The target is a DUF4242 domain-containing protein from an Actinomycetota bacterium.

Target sequence: MGYYMLFQHSPGAASDTPLGIHVRKADVNALCVFSSGEAAATARDAAAPDYYMEAVTPDDVVSLAAIHGVDVVALDAYQAKPTTLVRTVDVVEALTS

Starting minibinder sequence: VIEALLELPDGSILAVEIEADEDDDDGGYLFYAYLPIIHNGKQYNIPMYAYFDDENPDDEEEYEEMLEEAVESFQKAYDIIIALFEAAQQQ

A model of the two together, with the target as the first chain:
Amino acid sequence: MGYYMLFQHSPGAASDTPLGIHVRKADVNALCVFSSGEAAATARDAAAPDYYMEAVTPDDVVSLAAIHGVDVVALDAYQAKPTTLVRTVDVVEALTS
Amino acid sequence: VIEALLELPDGSILAVEIEADEDDDDGGYLFYAYLPIIHNGKQYNIPMYAYFDDENPDDEEEYEEMLEEAVESFQKAYDIIIALFEAAQQQ
Repeated sequence: MGYYMLFQHSPGAASDTPLGIHVRKADVNALCVFSSGEAAATARDAAAPDYYMEAVTPDDVVSLAAIHGVDVVALDAYQAKPTTLVRTVDVVEALTS
Repeated sequence: VIEALLELPDGSILAVEIEADEDDDDGGYLFYAYLPIIHNGKQYNIPMYAYFDDENPDDEEEYEEMLEEAVESFQKAYDIIIALFEAAQQQ
């Protein structure tokens, strides 16, 4: 079972920038994660044509969210379906309480 | 509060209570629920949201269609929620 993310090449930076989305109704910034290469390609074509796709693990997602200060993951954003949001902070707090 | 049944990937059924956020914000429409996860004898309730960008139901029939899509979104999200939960355990 594999997940995918989209990245923008950032010359001169330590690492490339992952695609995010701002969800106005919830007033949050979310890290975009995709459940398939097809979903990632759809989002790239719709919102981020100069980004590239890379396979990621759940460990990668947690690490990237922490690095970029994002506490929400958006699954399969920029599709014709509703976007699923999961708060990474809530997952961590559930584990520690 | 709406009760819905999620069909999980292993074929089992999980009952969840779904709520709608009907604020008058122009940003869209939101359904949310809590996914119960049992780990090491402790129950965690992980929030999950189904967000409809620039979409609001005009009548009860449209509302029910959006709710059905939200249920499908929650079913799809189950695997990644579990995977993120397990990844966070190692931190």

Every structure and every effect on binding described here comes from computation, not from experiment.

The first variant makes the substitution A83→S in the binder's helix. Its predicted effect on binding, judged against the starting design, is neutral. Alanine rests against target P58, and serine does the same, with no hydrogen bond to the target appearing for its added hydroxyl. The starting design remains the current lead.

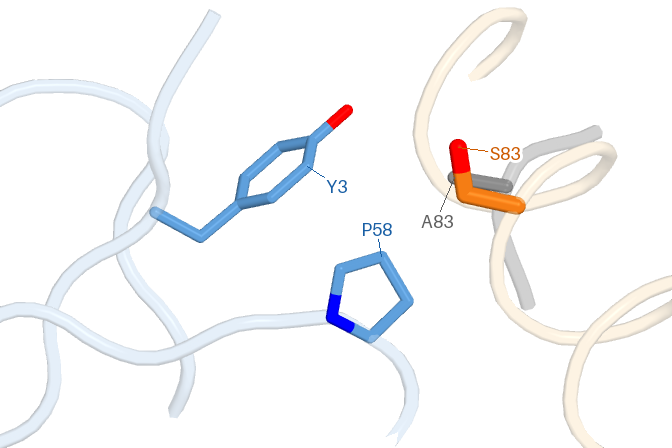
Binder A83→S near target Y3 and P58, with the old side chain in gray, the new one in orange and target residues in blue. Each close-up shows one of several predicted models, with close polar atoms joined by dashes; the text counts only contacts that most of the models share.

With Y29→Q, the binder is predicted to rank alongside the current lead. The tyrosine, on the binder's third strand, only grazes target K25, and glutamine makes no lasting contact with the target. The ring apparently contributes little to the interface. The substitution is not kept.

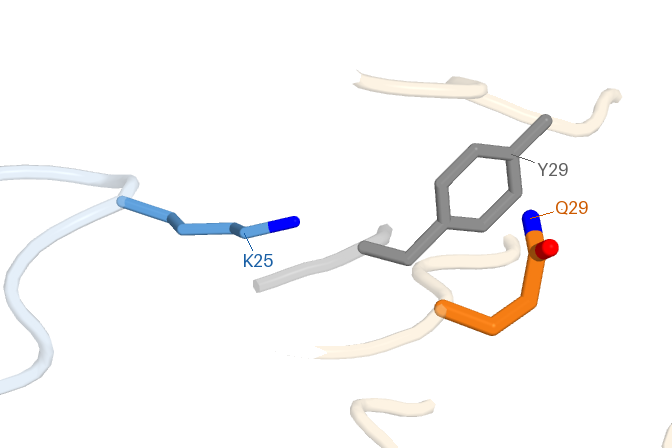
Binder Y29→Q, shown with target K25.

A83→V versus the current lead: equivalent in predicted binding. Valine leans on target P58 just as alanine and serine do. Since a small polar group and a branched hydrophobic one give the same result, this position seems tolerant of modest changes. The binder retains A83.

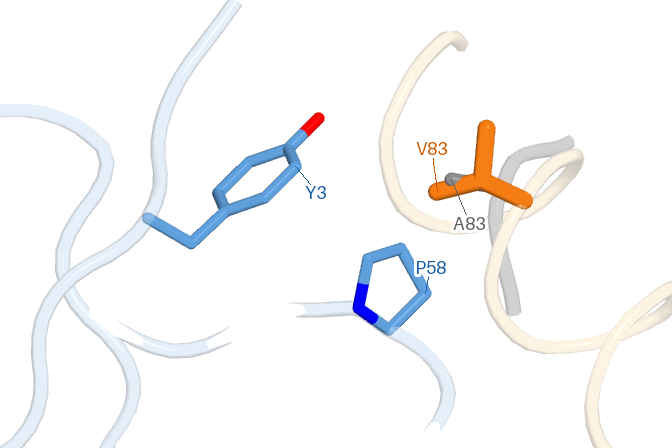
Binder A83→V near target Y3 and P58.

Y44→H, on the binder's fourth strand, is expected to raise affinity for the target. Tyrosine lies against A94 in the target's last helix. Histidine preserves that contact and adds a hydrogen bond to the A94 backbone, and binder H39 gains one there too. Backbone carbonyls near the end of a helix often lack partners, and the smaller ring, with its hydrogen-bonding nitrogens, may be better placed to satisfy them. This variant becomes the current lead.

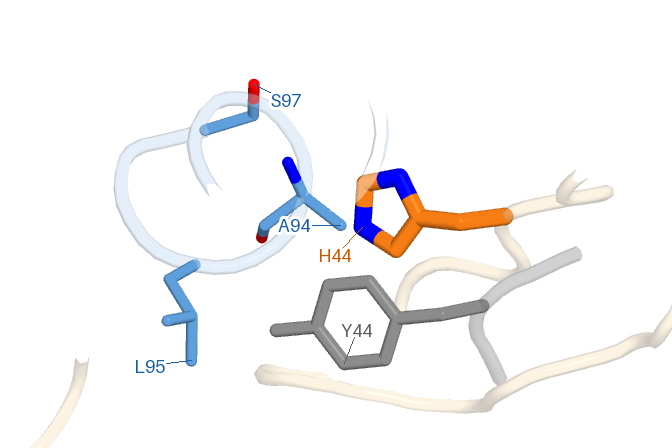
Binder Y44→H beside target A94, L95 and S97.

The computed effect of F52→R on binding, judged against the current lead, is a reduction. Both side chains reach from the fourth strand to target P82, but an aromatic face generally suits a proline ring better than a flexible, charged chain does, which may explain the drop. Binder H39 also loses its hydrogen bond to target A94, while binder D24 gains a salt bridge with target K25. The arginine is not adopted.

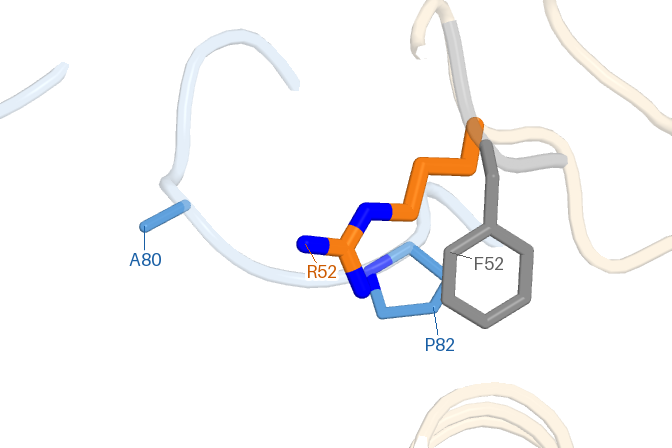
Binder F52→R with target A80 and P82.

With M48→Q, A87→K and Q90→V together, the binder is predicted to rank below the current lead. Methionine 48 brushes target L85, and glutamine makes similarly faint contact with target T84, L85 and V86. In the binder's helix, A87 sits against target P58 and D59, whereas lysine only skims D59 and L95, forming no salt bridge despite its charge. Position 90 has no stable target contact either way. The looser fit at 87 is a plausible cost, but the three effects cannot be separated, and none of the substitutions is kept.

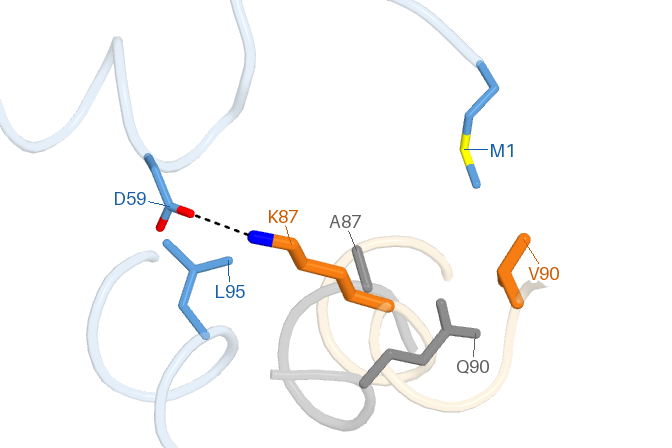
Binder A87→K and Q90→V with target M1, D59 and L95, the old binder laid onto the new pose.

F52→Y versus the current lead: stronger predicted binding. Tyrosine keeps an aromatic ring against target P82, consistent with the idea that arginine suffers for lacking one. Elsewhere, binder E72 gains a salt bridge with target K81, and binder A88 loses contact with target L95. The hydroxyl has no evident partner on the target, so the local contacts do not explain the gain. Y52 joins H44 in the current lead.

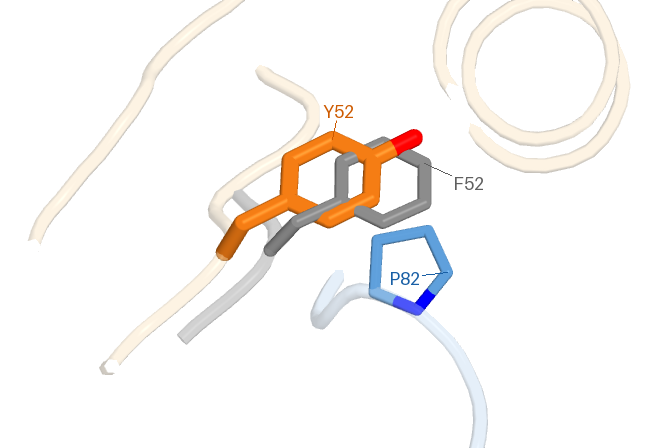
Binder F52→Y beside target P82.

D21→V, in a binder loop, is expected to lower affinity sharply. Aspartate lies against target K25 and forms a salt bridge with it. Valine has no charge to offer and hardly reaches the lysine. The salt bridge from binder E72 to target K81 disappears as well. Lost charge pairing is the likely cause, and D21 stays.

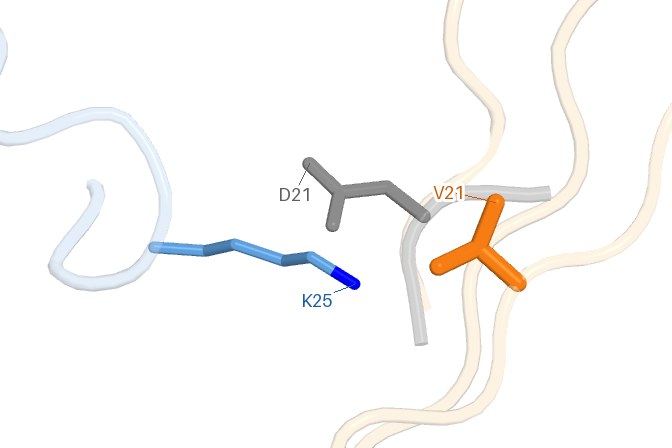
Binder D21→V beside target K25.

The predicted effect of S12→R, D54→E and K76→H together, judged against the current lead, is an improvement. Position 12 has no persistent target contact before or after. At loop position 54, the longer glutamate preserves aspartate's salt bridge with target R24. In the helix, K76 touches target L75 and pairs with the charge of target D76, while histidine hydrogen-bonds to D76 instead.

Further away, binder I37 now meets target A94, binder H39 hydrogen-bonds to the backbone of target L95, and binder M48 meets target V86, although some other contacts lapse. Better seating of the binder's strands may account for the gain, but no single substitution can be credited. All three pass into the current lead.

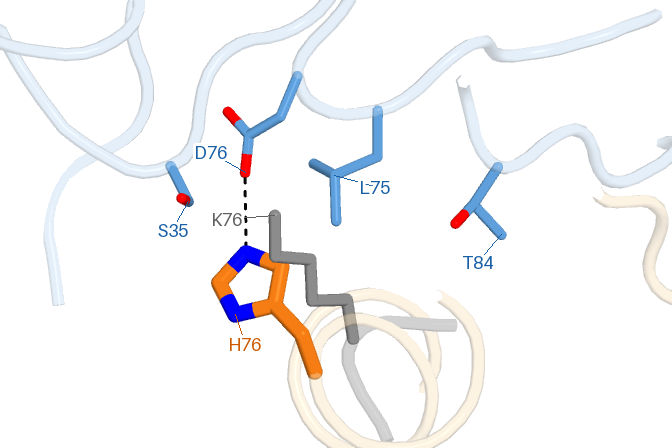
Binder K76→H among target S35, L75, D76 and T84.

With A15→P, D23→S and I80→V, the binder is predicted to rank far below the current lead. Neither residue at 15 engages the target, and both residues at 23 only graze target K25. Helix residue I80 contacts target S35 and L75, and its backbone hydrogen-bonds to target Y3. The shorter valine touches Y3 and L75 but lacks that bond and the S35 contact. Proline may also disrupt the binder's second strand, since it has no backbone NH to donate. Either could matter, and the set is dropped.

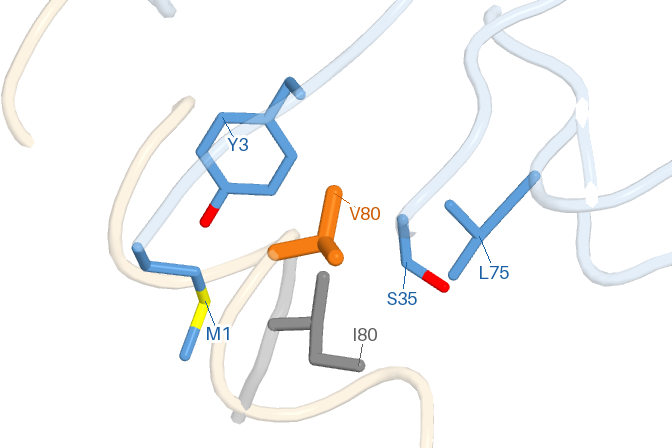
Binder I80→V among target M1, Y3, S35 and L75.

G27→P versus the current lead: much weaker in predicted binding. This loop glycine lies at the fringe of target R24 and K25, and proline actually makes fuller contact with R24. However, the recently gained contacts of binder I37, H39 and M48 are lost. Glycine allows backbone angles that proline cannot adopt, so a reshaped loop may unsettle the strands. G27 is retained.

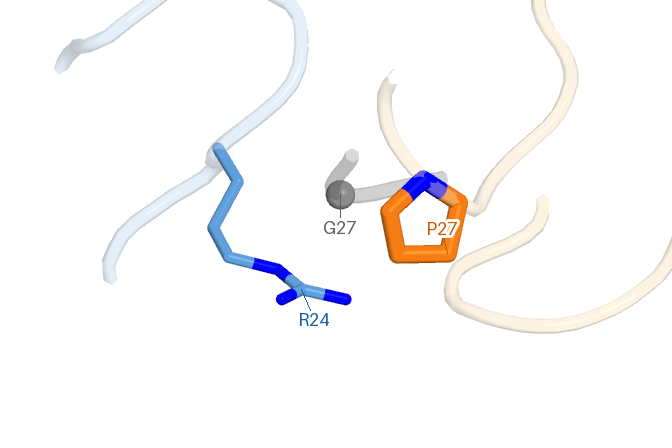
Binder G27→P beside target R24.

A87→E is expected to leave affinity for the target intact. Glutamate maintains alanine's contact with target P58, though the backbone of binder I80 loses its hydrogen bond to target Y3. There appears to be room for a longer, charged side chain here, but no reward for it. The current lead is unchanged.

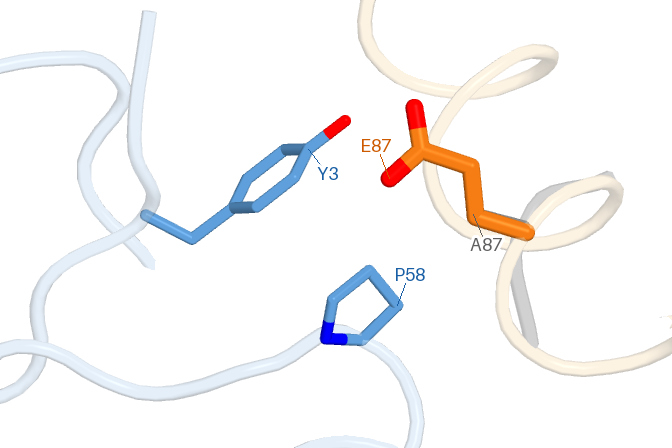
Binder A87→E near target Y3 and P58.

The modelled effect of F85→L on binding, judged against the current lead, is a large reduction. From the binder's helix, phenylalanine spans a mostly hydrophobic patch formed by target V62, T88, V91 and V92. Leucine keeps only V91 of these and picks up target L95, while binder I37, H39 and M48 again lose contacts. Hydrophobicity alone seems insufficient, and the patch probably needs the breadth of the ring. F85 stays.

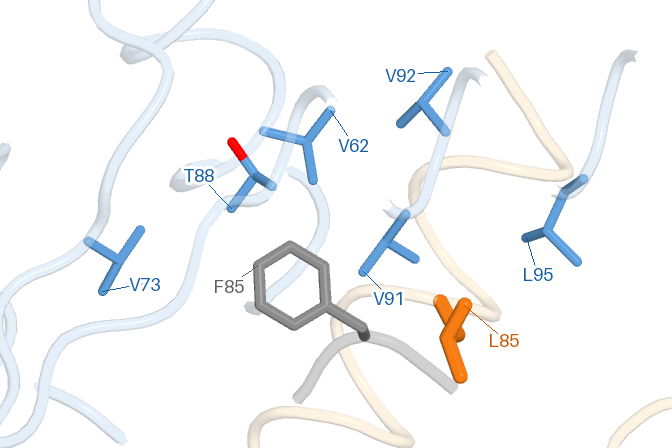
Binder F85→L among target V62, V73, T88, V91, V92 and L95.

With Y52→F, I81→V and L84→M, the binder is predicted to fall far below the current lead. Position 52 still touches target P82, but the change reverses an earlier gain. Binder I81 fits against target L75 and V86, whereas valine scarcely reaches V86. Methionine at 84 keeps leucine's interactions with target Y3 but trades target P58 and V61 for V91. Poorer hydrophobic packing along the helix plausibly adds to the cost of the reversal, though the shares are unknown. None is carried forward.

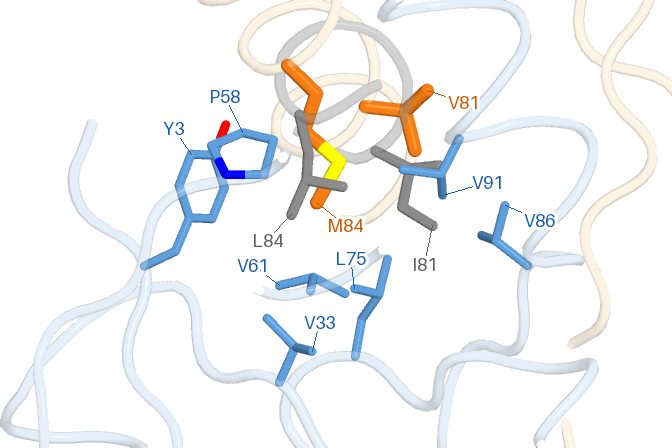
Binder L84→M and I81→V with target Y3, P58, V61, L75, V86 and V91.

D26→E, P47→G and E72→K versus the current lead: weaker predicted binding. In the loop, D26 is only marginally in touch with target R24, and glutamate reaches it to form a salt bridge. On the fourth strand, P47 rests against target D90, while glycine uses its backbone to hydrogen-bond to D90 and to the backbone of target R87. Neither residue at 72 holds a target contact in this comparison. The new bonds may be outweighed by losses elsewhere, including binder I37 against target A94 and binder Y51 against target L85. The current lead stands.

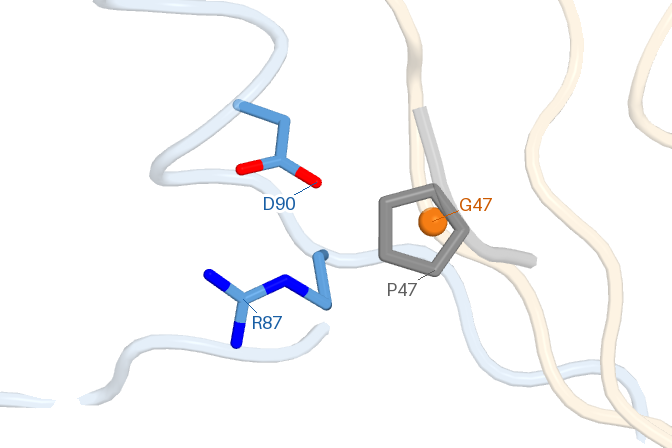
Binder P47→G beside target R87 and D90.

E22→D is expected to lower affinity greatly. Neither side chain has a settled contact with the target, and the charge is unchanged, so direct contacts do not explain the result. Binder I37, H39 and M48 lose contacts once more, which hints at an indirect effect through the shape of the loop. The binder keeps E22.

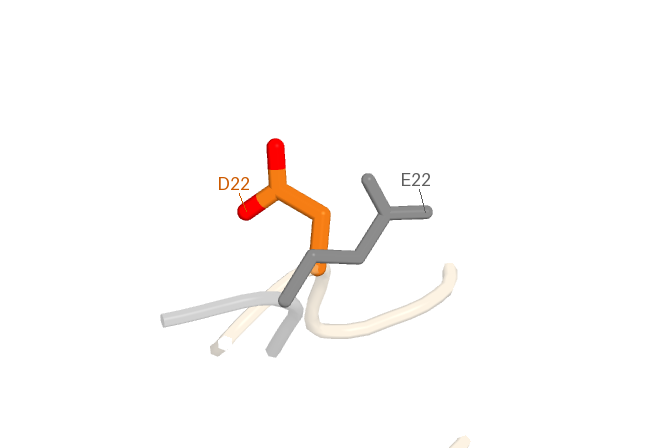
Binder E22→D, with no target residue close enough to be drawn.

The predicted effect of A77→K, judged against the current lead, is a reduction in binding. This helix alanine sits against target T84. Lysine keeps that contact, reaches target L75 and forms a salt bridge with target D76. Yet the binder shifts on the target, and its I37 and H39 lose their hold on target A94 and L95. The long side chain probably fits only by displacing the binder, and A77 is retained.

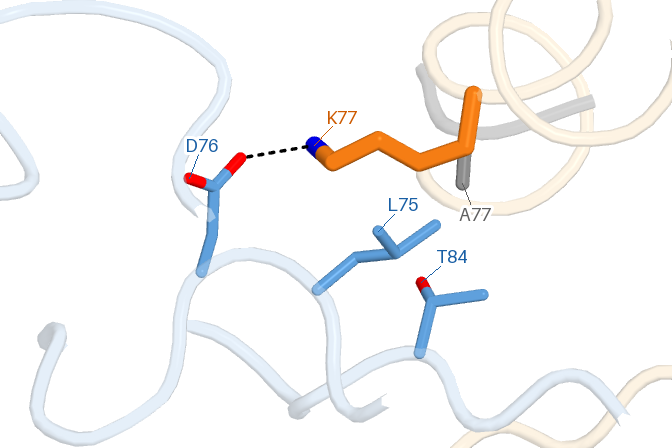
Binder A77→K with target L75, D76 and T84.

With P47→G alone, the binder is predicted to rank below the current lead. Glycine again exchanges proline's packing against target D90 for backbone hydrogen bonds with target R87 and D90, while binder I37, H39 and M48 lose contacts. The substitution is therefore unfavorable even without its earlier companions, perhaps because proline's rigidity helps hold the strand in shape. It is not kept.

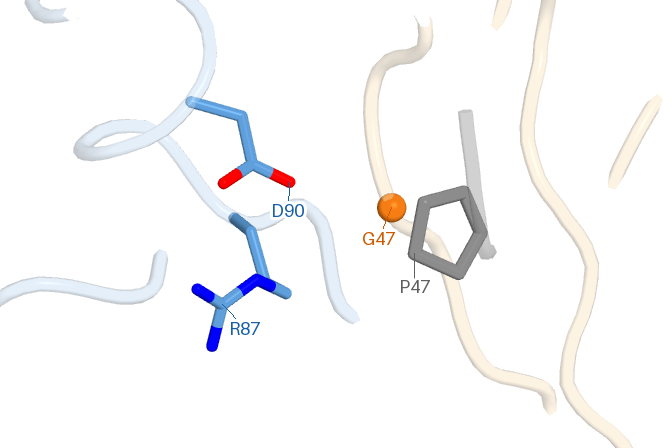
Binder P47→G as a single substitution, with target R87 and D90.

The best design overall carries S12→R, Y44→H, F52→Y, D54→E and K76→H, and it is predicted to bind far better than the starting design.

Final sequence: VIEALLELPDGRILAVEIEADEDDDDGGYLFYAYLPIIHNGKQHNIPMYAYYDEENPDDEEEYEEMLEEAVESFQHAYDIIIALFEAAQQQ

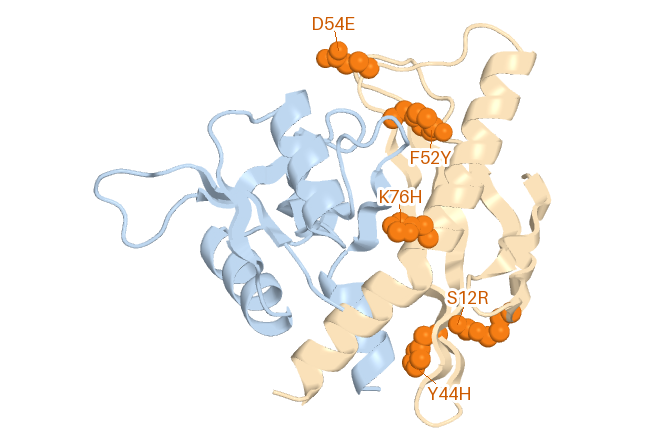
The final complex, with the target in pale blue, the binder in pale orange and side chains that differ from the start as orange spheres.

Against this target, the predictions favor a binder that pairs one strand with a target strand and lays a hydrophobic helix alongside. Binder Y49 and Y51 make backbone hydrogen bonds with target L85 and T83, and position 52 does best with an aromatic ring, preferably tyrosine, on target P82. In the helix, the models favor a broad ring at 85 against target V62, T88, V91 and V92, and a small residue at 77. Binder I80, I81 and L84 also look worth preserving, though the evidence comes from combined substitutions.

Around this core, the favored partners are polar: histidines at binder 39 and 44 near the end of the target's last helix, an acid at 21 for target K25 and, less certainly, acids at 53 and 54 for target R24 and histidine at 76 for target D76. Binder positions 29, 83 and 87 tolerate some change. The predictions argue against removing the charge at 21, shortening E22, shrinking the helix's large hydrophobic residues, or placing proline at 27, glycine at 47, arginine at 52 or lysine at 77. A new salt bridge or hydrogen bond is unlikely to pay if it loosens the binder's strands from target A94 and L95.